Side-chain edits in an antibody Fv directed at a Flavobacteriaceae sensor histidine kinase

The site on this sensor histidine kinase from Flavobacteriaceae is largely helical and chemically mixed. Leucine, isoleucine and phenylalanine side chains lie alongside lysine, arginine and glutamate, so a binder must cover nonpolar surface while accommodating charges of both signs. All structures and binding outcomes below are computational predictions, and none was measured experimentally.

Target sequence: MSELQLKALRFQMNPHFVFNSLSAIQYYIGENNFEASETYLVKFSKLIRQFFELSKENEISLATEISVLNNYLEIEKLRFKEKLNFTINIDEKLDKESITIPTMLLQPILENAVNHGGVFNKMDNGLITLNFVNISPLAFKVEIIDDGVGFVNTKKGHTRKLNLQMF

Starting Fv: VH: EVQLVQSGAEVKKPGSSVKVSCKASGGLFVLFTINWVRQAPGQGLEWMGGIVPVLDAANYAQKFQGRVTITADESTSTAYMELSSLRSEDTAVYFCAREFLLLDRGMDIWGQGTMVTVSS VL: QSVLTQPPSASGTPGLRVTISCSGSSSNIGANGVNWYQHLPGTAPKLLIHSNNQRASGVPDRFSGSKSGTSASLAISGLQSEDEADYYCAATDDSLDGWVFGGGTKLTVL

The predicted pose of the binder on its target:
């Protein structure tokens, strides 16, 4: 292990997400809610281990990327005390174990959707939807949709689409 | 409040080994990077290596590669630094210091230091 | 000797400003954030500045840091007698794959 590997991990993880996660854990400790703080710490530590192992790979399976996205969203769901909800829909035609994508291709896009969507708005619950849609034997599409119940100054939902080639 | 408390001073003979402990107070130890930094008499600060407990991963300065072993025990929130094949120039104060993993905010909490004297 | 170069000593007058320079390379200061540590012999070092110019918790605003290219500077305004200490710059180095320190600057307040 090297400082360059840690630097790479640092670049892969959004610094706002890291800071917010640590702040949430410290908040729960300060409130003597040790059950919530321990649950958060365990999930955050698991995600850190995943990011570190993935930082060693240029490409990973789609299934692995989806697992990381799910674990990230579970942590954000904890941070927002269930005001964030999400669903992940995967076309049955996609062989997610066999499809490979560049490592962490989708993670930054999802993080941007969480930060831009309604999830910081304390007035409404937010919904993030991930759709993995088969287009052809050689292509699929990923949609990352927020429901538009966003920030005080954000009044419309956003859809982010990527068309990806299978190898 | 987070504190790092190190083991006490040691006097060692050349060729032996020393193992210094660094115990953290707090539930976030697994998310630290624990660095080891030494200062020989009249000298500046010198980084020896560090460990990231959540990753069970250690990194060492080239100068110490092969002589230093850094470990962590998450259950006791304690890091250890072992330096082998001691020489008189290894006489120094040895510090452990914490960073928060992934925040890149430097070593913000330091142990009190452990004096290691190597003499024949 | 040290990877980062600092003047071995500096002096300043109470109430005035002093700066301490730190020179490195593209693999350390040029690529990574600069930290500054205050060290009183017999005690543990204390973090003053991280990320080039961000003060650590509890550090008075008379301490400031800056970086230009491969060089960095610590400035202390309103100099006080308790500022008499050793000061070290530090950064990670991408080539050496680890932390590197300057040789330290002994600040005397006259």
């Amino acid at each position: 292990m090297s400082e360059l590997q840690l630097k790479a991990l640092r670049f892969q993880m959004n610094p706002h997400f890291v800071f917010n996660s640590l702040s949430a854990i410290q908040y729960y400790i300060g409130e003597n809610n040790f059950e919530a703080s321990e649950t958060y710490l365990v999930k955050f530590s698991k995600l850190i281990r995943q990011f570190f192992e993935l930082s060693k790979e240029n490409e990973i399976s789609l299934a692995t990327e989806i697992s990381v996205l799910n674990n990230y969203l579970e942590i954000e769901k904890l941070r927002f005390k269930e005001k964030l909800n999400f669903t992940i829909n995967i076309d049955e035609k996609l062989d997610k174990e066999s499809i490979t994508i560049p490592t962490m291709l989708l993670q930054p896009i999802l993080e941007n959707a969480v930060n831009h969507g309604g999830v910081f708005n304390k007035m409404d619950n937010g919904l993030i939807t991930l759709n993995f849609v088969n287009i052809s034997p050689l292509a699929f599409k990923v949609e990352i949709i927020d429901d538009g119940v966003g920030f005080v100054n954000t009044k419309k939902g956003h859809t982010r689409k990527l068309n990806l080639q299978m190898f | 409040e987070v504190q790092l408390v190190q083991s006490g001073a040691e006097v060692k003979k050349p060729g032996s080994s020393v193992k210094v402990s660094c115990k953290a107070s707090g539930g976030l130890f697994v998310l630290f990077t624990i660095n080891w930094v030494r200062q020989a008499p009249g000298q500046g600060l010198e980084w020896m290596g560090g460990i990231v407990p959540v990753l069970d991963a250690a990194n060492y300065a080239q100068k110490f590669q092969g002589r230093v072993t850094i470990t962590a025990d998450e259950s006791t929130s304690t890091a250890y630094m072992e330096l082998s094949s001691l020489r008189s120039e290894d006489t120094a104060v040895y510090f452990c210091a914490r960073e928060f993993l992934l925040l890149d905010r430097g070593m913000d909490i330091w142990g009190q230091g452990t004096m290691v004297t190597v003499s024949s | 000797q040290s990877v980062l170069t600092q003047p071995p000593s500096a002096s300043g007058t109470p109430g005035l400003r002093v700066t301490i320079s730190c020179s490195g390379s593209s693999s350390n200061i040029g690529a990574n954030g600069v930290n500054w540590y205050q060290h009183l012999p017999g005690t543990a070092p204390k973090l003053l500045i991280h990320s080039n110019n961000q003060r650590a918790s509890g550090v008075p605003d008379r301490f400031s840091g800056s970086k230009s290219g491969t060089s960095a500077s610590l400035a202390i305004s309103g100099l006080q007698s308790e500022d008499e200490a050793d000061y070290y710059c530090a950064a990670t180095d991408d080539s050496l794959d680890g932390w590197v320190f300057g040789g330290g600057t002994k600040l005397t307040v006259l």

Binder residues are marked HC (heavy chain) or LC (light chain), and unmarked residues belong to the target. Numbering is sequential along each chain and follows no antibody scheme. In the starting model, the heavy-chain loops supply mostly hydrophobic contacts, while the light chain makes polar contacts near the target's N terminus. Each variant is built on and compared with the parent sequence, meaning the best design up to that point.

1. The variant HC Leu55→His/HC Ala58→Asn/HC Leu103→Phe/LC Asp97→His ranks far worse than the parent sequence. In the parent, HC Leu55 lies against Arg49 and Phe52, HC Leu103 covers Val18 and Leu22, and HC Ala58 only grazes Met1. LC Asp97 hydrogen-bonds to the backbone of Glu3 and Leu4. The variant yields no reliable model of the complex, and the loss cannot be assigned to any one edit.

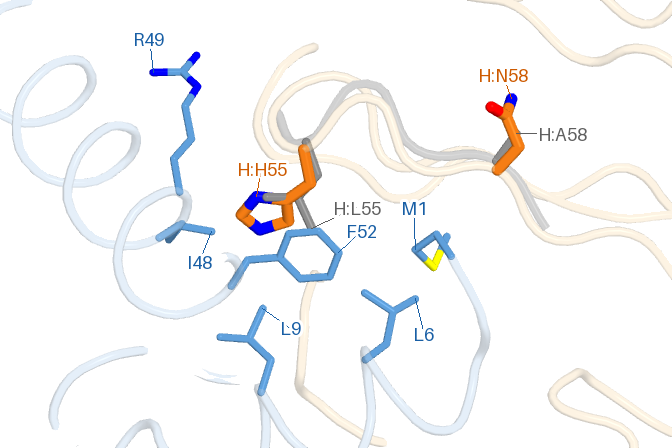
HC Leu55→His and HC Ala58→Asn are overlaid on the parent pose near Met1, Arg49 and Phe52, with old side chains gray, new ones orange and target residues blue. Dashes in these pictures mark polar contacts in a single prediction; some don't hold up in repeat predictions, and the text doesn't count them.

2. With HC Leu102→Asp, predicted binding is much weaker. This CDR-H3 leucine sits among Leu9, Met13, Val18 and Ile48, and no dependable pose emerges once it is replaced. A carboxylate in this nonpolar patch would probably give up its water without finding a compensating partner.

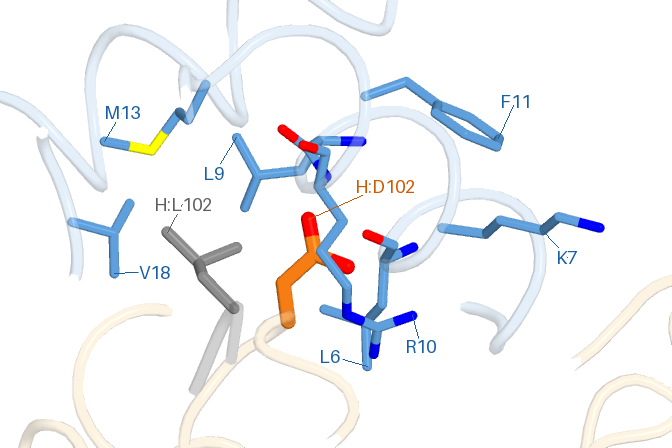
HC Leu102→Asp is overlaid on the parent pose beside Leu9, Met13 and Val18.

3. HC Ala57→Tyr is expected to be a stronger binder. The CDR-H2 alanine touches only Met1, whereas tyrosine also reaches Leu6 and hydrogen-bonds to the Met1 backbone. Nearby, HC Val52 loses contact with Leu6 and HC Val54 gains contact with Ile48. The ring's reach and its added polar contact plausibly account for the gain. This variant becomes the parent sequence.

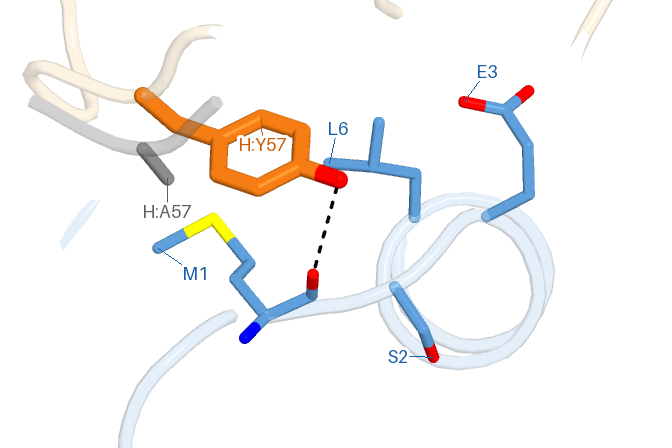
HC Ala57→Tyr is shown with Met1, Ser2, Glu3 and Leu6.

4. HC Val54→Ile ranks worse. Both CDR-H2 side chains rest on Ser45, Ile48 and Arg49, and the backbone hydrogen bond to Arg49 persists. The extra carbon finds no new partner, and HC Asp104 loses its contact with Arg10. A snug fit around valine is possible, but the contacts do not clearly explain the decline.

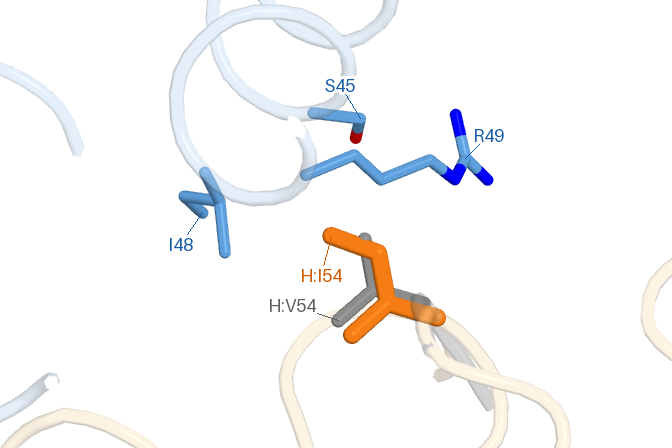
HC Val54→Ile is shown against Ser45, Ile48 and Arg49.

5. Predicted binding is far weaker for HC Leu31→Ser. The CDR-H1 leucine packs against Leu41 and Phe44, and the serine variant cannot be placed on the target with confidence. A short, polar side chain would likely leave this hydrophobic helix face uncovered.

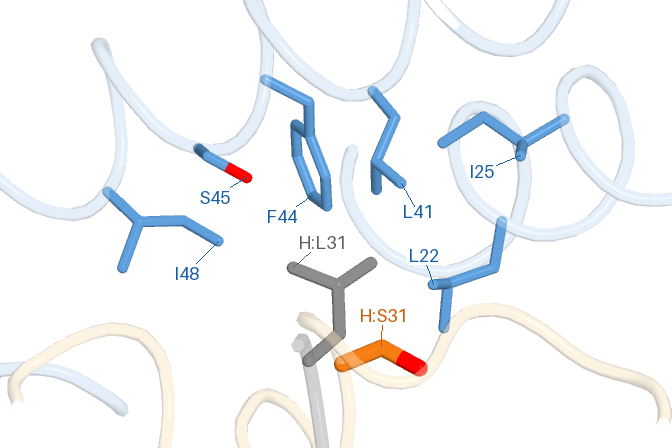
HC Leu31→Ser is superimposed on the parent pose near Leu41 and Phe44.

6. HC Tyr57→Gln ranks much worse. Tyrosine contacts Met1 and Leu6 and bonds to the Met1 backbone, while glutamine gives no trustworthy pose. A flexible polar amide may be a poor neighbor for these nonpolar residues. Lost ring contacts alone seem an incomplete explanation, since the starting design manages with alanine.

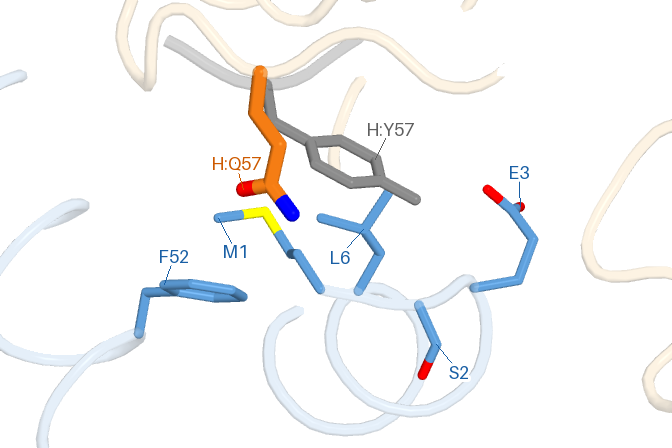
HC Tyr57→Gln is overlaid on the parent pose beside Met1, Ser2 and Leu6.

7. For HC Leu101→Phe, predicted binding is stronger. The CDR-H3 leucine contributes only a backbone hydrogen bond to Arg10. Phenylalanine keeps that bond and lays its ring on Leu6 and Leu9, apparently using hydrophobic surface that leucine leaves open. New contacts also join HC Leu28 to Ile29, HC Phe32 to Leu22 and HC Phe100 to Val18, although HC Val54 stops packing on Arg49 and HC Leu102 on Phe44. The edit is carried forward.

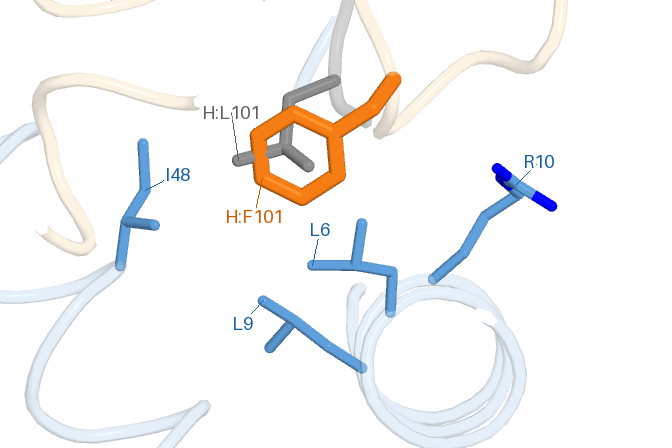
HC Leu101→Phe is shown with Leu6, Leu9, Arg10 and Ile48.

8. The combination HC Val54→Ser/HC Leu103→Met/HC Arg105→Ile/LC Ala31→Gln is expected to be a much weaker binder. In the parent sequence, HC Val54 meets Ser45 and Ile48, and HC Leu103 meets Pro15, Val18 and Phe19. HC Arg105 and LC Ala31 merely brush Phe19 and Lys7, respectively. Disturbing the two well-packed positions could be costly, but no reliable pose is obtained and the four effects cannot be separated.

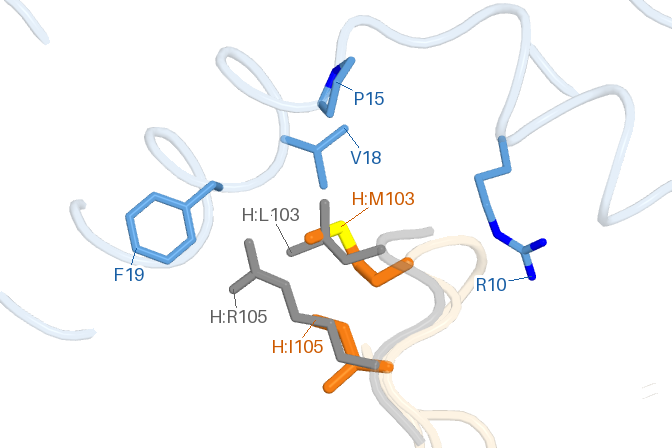
HC Leu103→Met and HC Arg105→Ile are laid onto the parent pose near Pro15, Val18 and Phe19.

9. HC Gly27→Arg ranks about the same as the parent sequence. Glycine makes no persistent contact from this CDR-H1 position, while arginine reaches Ile29 and Phe34. The added packing brings no evident benefit, perhaps because ordering a long side chain offsets it. The parent is unchanged.

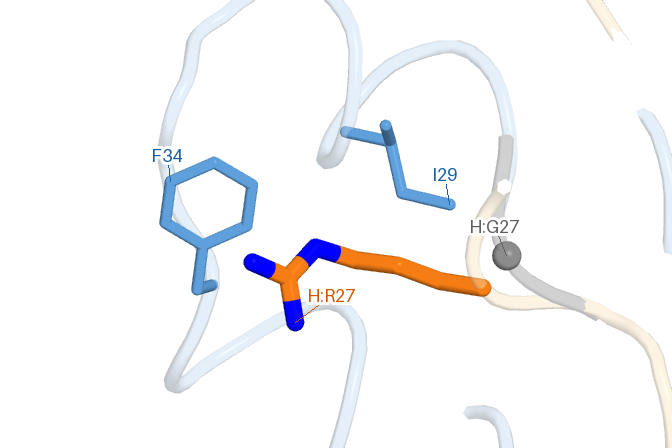
HC Gly27→Arg is shown beside Ile29 and Phe34.

10. HC Tyr57→Asp is expected to be a weaker binder. In the current parent, tyrosine hydrogen-bonds to Ser2 and packs on Ser2 and Leu6, whereas aspartate scarcely reaches Ser2. Surrounding contacts shift in both directions; notably, HC Asn59 loses its hydrogen bond to Glu3, and HC Glu99 comes close to that like-charged residue. Lost packing and excess negative charge near Glu3 may both contribute.

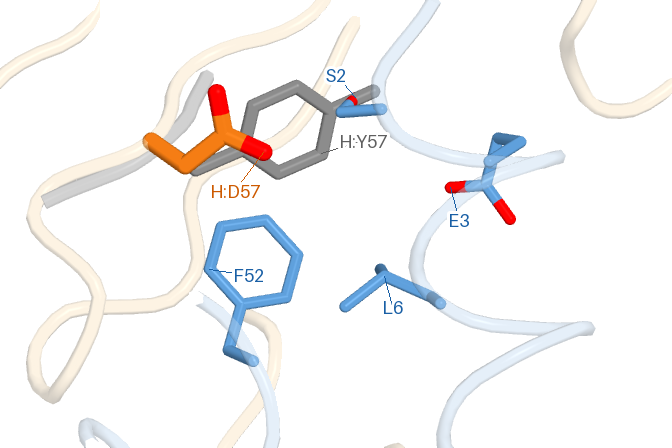
HC Tyr57→Asp is shown with Ser2, Glu3, Leu6 and Phe52.

11. With LC Gly98→Ala, predicted binding is essentially unchanged. Either residue makes only marginal contact with Glu3, so this CDR-L3 position appears to tolerate a methyl group without profiting from it. The edit is not adopted.

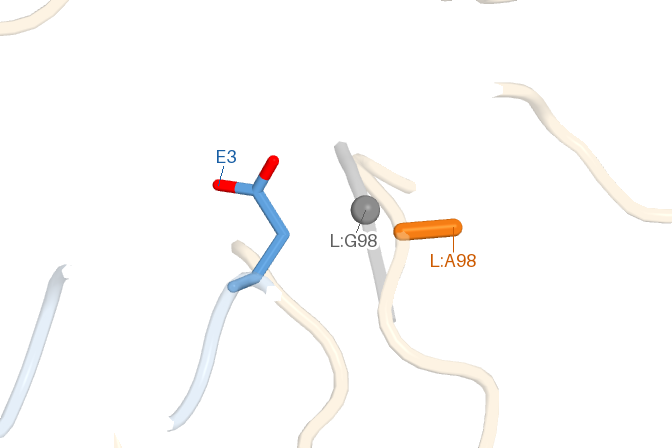
LC Gly98→Ala is shown next to Glu3.

12. HC Tyr57→Phe/HC Leu102→Asp/LC Asp94→Tyr/LC Asp97→Glu ranks far worse. The edits remove the hydroxyl of HC Tyr57 near Ser2 and the LC Asp94 charge that pairs with Lys7, and they lengthen LC Asp97, which bonds to the Ser2 and Glu3 backbone. No credible pose results. HC Leu102→Asp was very damaging alone in variant 2 and may suffice here, so little can be concluded about the other three.

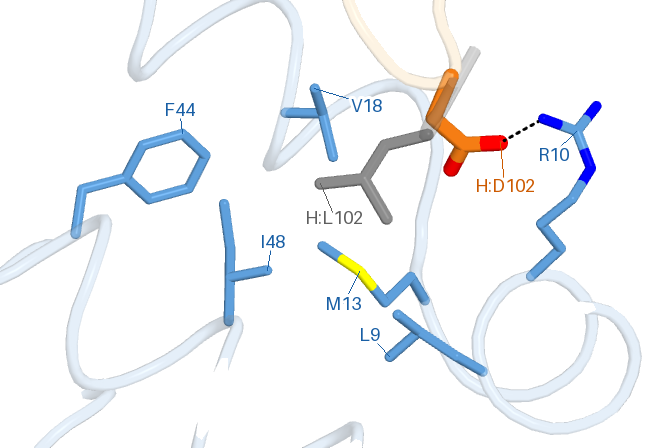
HC Leu102→Asp is shown among Leu9, Met13, Val18, Phe44 and Ile48.

13. Predicted binding is much weaker with HC Leu55→Ile/HC Tyr57→Phe/HC Phe101→Tyr/LC Asp97→Leu. Branching changes at HC Leu55 beside Arg49 and Phe52, and a hydroxyl is added to the HC Phe101 ring that covers Leu6 and Leu9. HC Tyr57 and LC Asp97 both lose side-chain groups capable of hydrogen bonding. The complex is not modelled reliably, and this variant alone does not identify the cause.

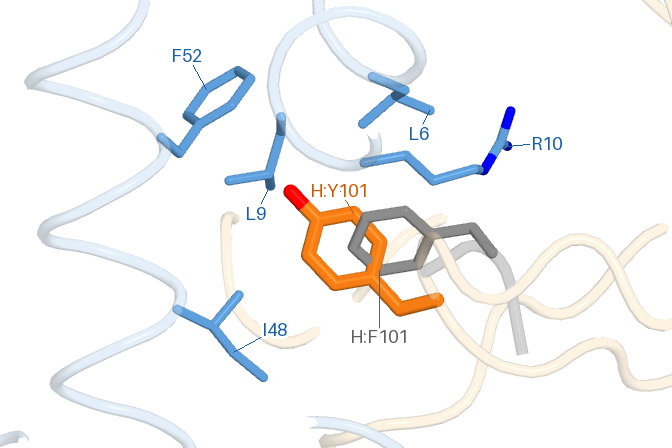
HC Phe101→Tyr is overlaid on the parent pose near Leu6, Leu9, Ile48 and Phe52.

14. HC Phe101→Tyr on its own ranks far worse. Phenylalanine packs on Leu6 and Leu9, but tyrosine gives no convincing pose. Its hydroxyl probably lacks either room or a polar partner in a space that accepts leucine and favors phenylalanine. This edit could also account for the result of variant 13.

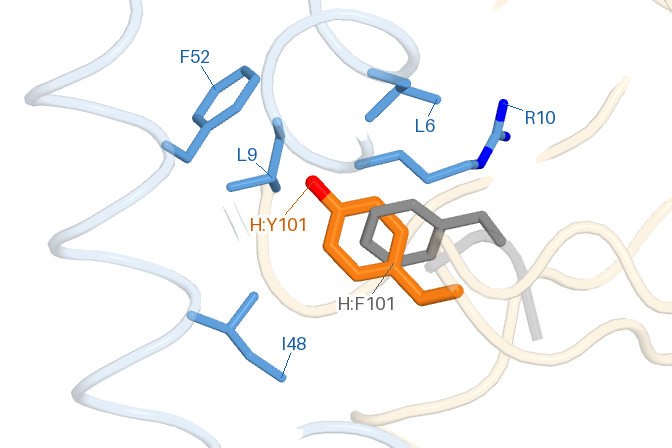
HC Phe101→Tyr is superimposed on the parent pose with Leu6, Leu9, Arg10, Ile48 and Phe52.

15. HC Val54→Trp is expected to be a far weaker binder. Valine fits against Ser45 and Ile48, and no secure placement is found with tryptophan. Together with the milder decline for isoleucine, this suggests that the target helix leaves little room for anything larger than valine.

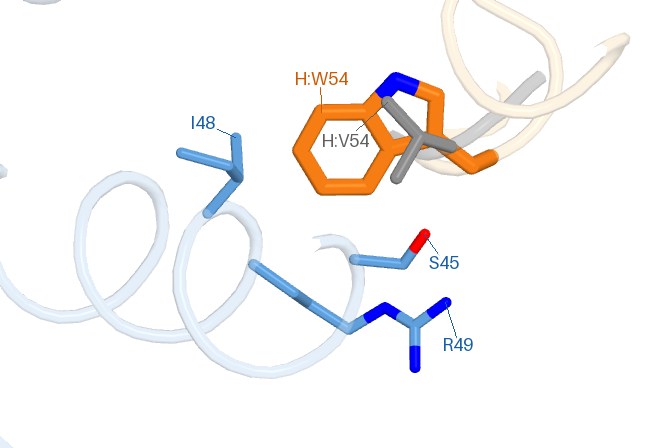
HC Val54→Trp is shown beside Ser45, Ile48 and Arg49.

16. The variant HC Gly27→Arg/HC Tyr57→Gly/LC Gly98→Ala/LC Trp99→Lys ranks better. HC Arg27 again lies on Ile29 and Phe34 and now also forms a salt bridge with Glu38. LC Lys99 pairs with Glu3, replacing a tryptophan that had no stable target contact. HC Gly57 gives up the tyrosine contacts and only grazes Met1, but HC Val52 regains Leu6 and HC Asn59 gains Met1, so the ring is dispensable in this setting. LC Ala98 remains at the fringe of Glu3. The two new salt bridges are a plausible source of the gain. However, HC Gly27→Arg and LC Gly98→Ala were each neutral alone, and the other two edits are not isolated. All four enter the parent sequence.

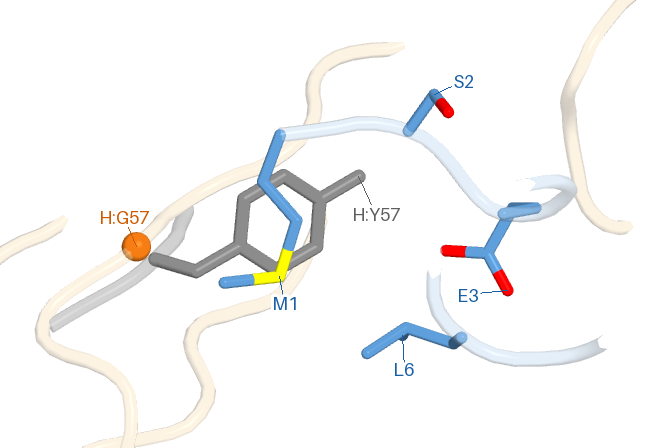
HC Tyr57→Gly is shown with Met1, Ser2, Glu3 and Leu6.

17. With HC Arg27→Tyr, predicted binding is far weaker. Tyrosine holds no lasting target contact, so the Glu38 salt bridge and the packing on Ile29 and Phe34 disappear. HC Leu28 also loses Gln26 and Ile29, and HC Phe32 loses Leu22, while HC Phe101 gains Ile48. Because glycine was tolerated here earlier, the large penalty may reflect a rigid ring unsettling CDR-H1 as well as the loss of arginine's contacts.

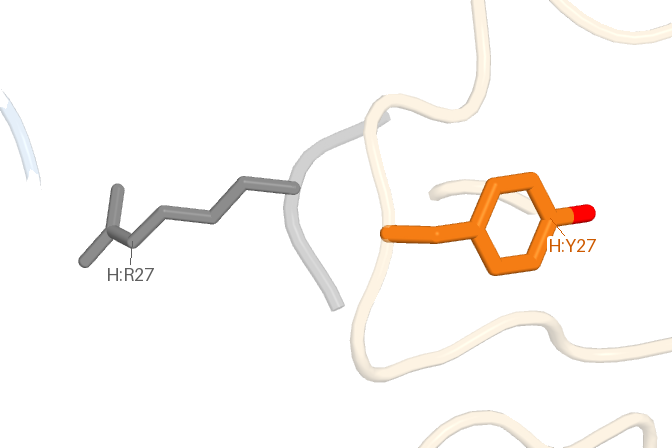
HC Arg27→Tyr is shown with the parent binder laid onto the variant's pose, and no target residue is near enough to be drawn.

The best design overall is variant 16, which ranks far better than the starting Fv and has a confidently modelled interface. Its net edits are HC Gly27→Arg/HC Ala57→Gly/HC Leu101→Phe/LC Gly98→Ala/LC Trp99→Lys.

Final Fv: VH: EVQLVQSGAEVKKPGSSVKVSCKASGRLFVLFTINWVRQAPGQGLEWMGGIVPVLDGANYAQKFQGRVTITADESTSTAYMELSSLRSEDTAVYFCAREFFLLDRGMDIWGQGTMVTVSS VL: QSVLTQPPSASGTPGLRVTISCSGSSSNIGANGVNWYQHLPGTAPKLLIHSNNQRASGVPDRFSGSKSGTSASLAISGLQSEDEADYYCAATDDSLDAKVFGGGTKLTVL

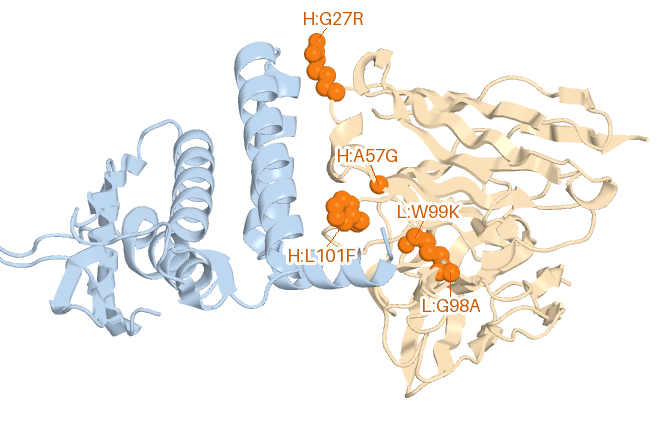
The whole final complex is shown with the target in pale blue, the binder in pale orange and side chains that differ from the start as orange spheres.

For this target, the predictions favor a closely fitted hydrophobic core from the heavy chain. The best-supported choices are HC Phe101 on Leu6 and Leu9, HC Leu102 among Leu9, Met13, Val18 and Ile48, HC Leu31 on Leu41 and Phe44, and a compact HC Val54 against Ser45, Ile48 and Arg49. HC Leu28, HC Leu55, HC Phe100 and HC Leu103 extend this nonpolar surface, although none is tested singly.

Around the core, the favored model matches charges: HC Arg27 with Glu38, LC Lys99 with Glu3 and LC Asp94 with Lys7, with LC Asp97 bonding to the N-terminal backbone. The individual value of these polar contacts is less certain. HC position 57 accepts tyrosine, or glycine with the accompanying edits, but disfavors glutamine and aspartate. The predictions also argue against polar or charged side chains at HC positions 31 and 102, a ring hydroxyl at HC position 101, extra bulk at HC position 54 and tyrosine at HC position 27.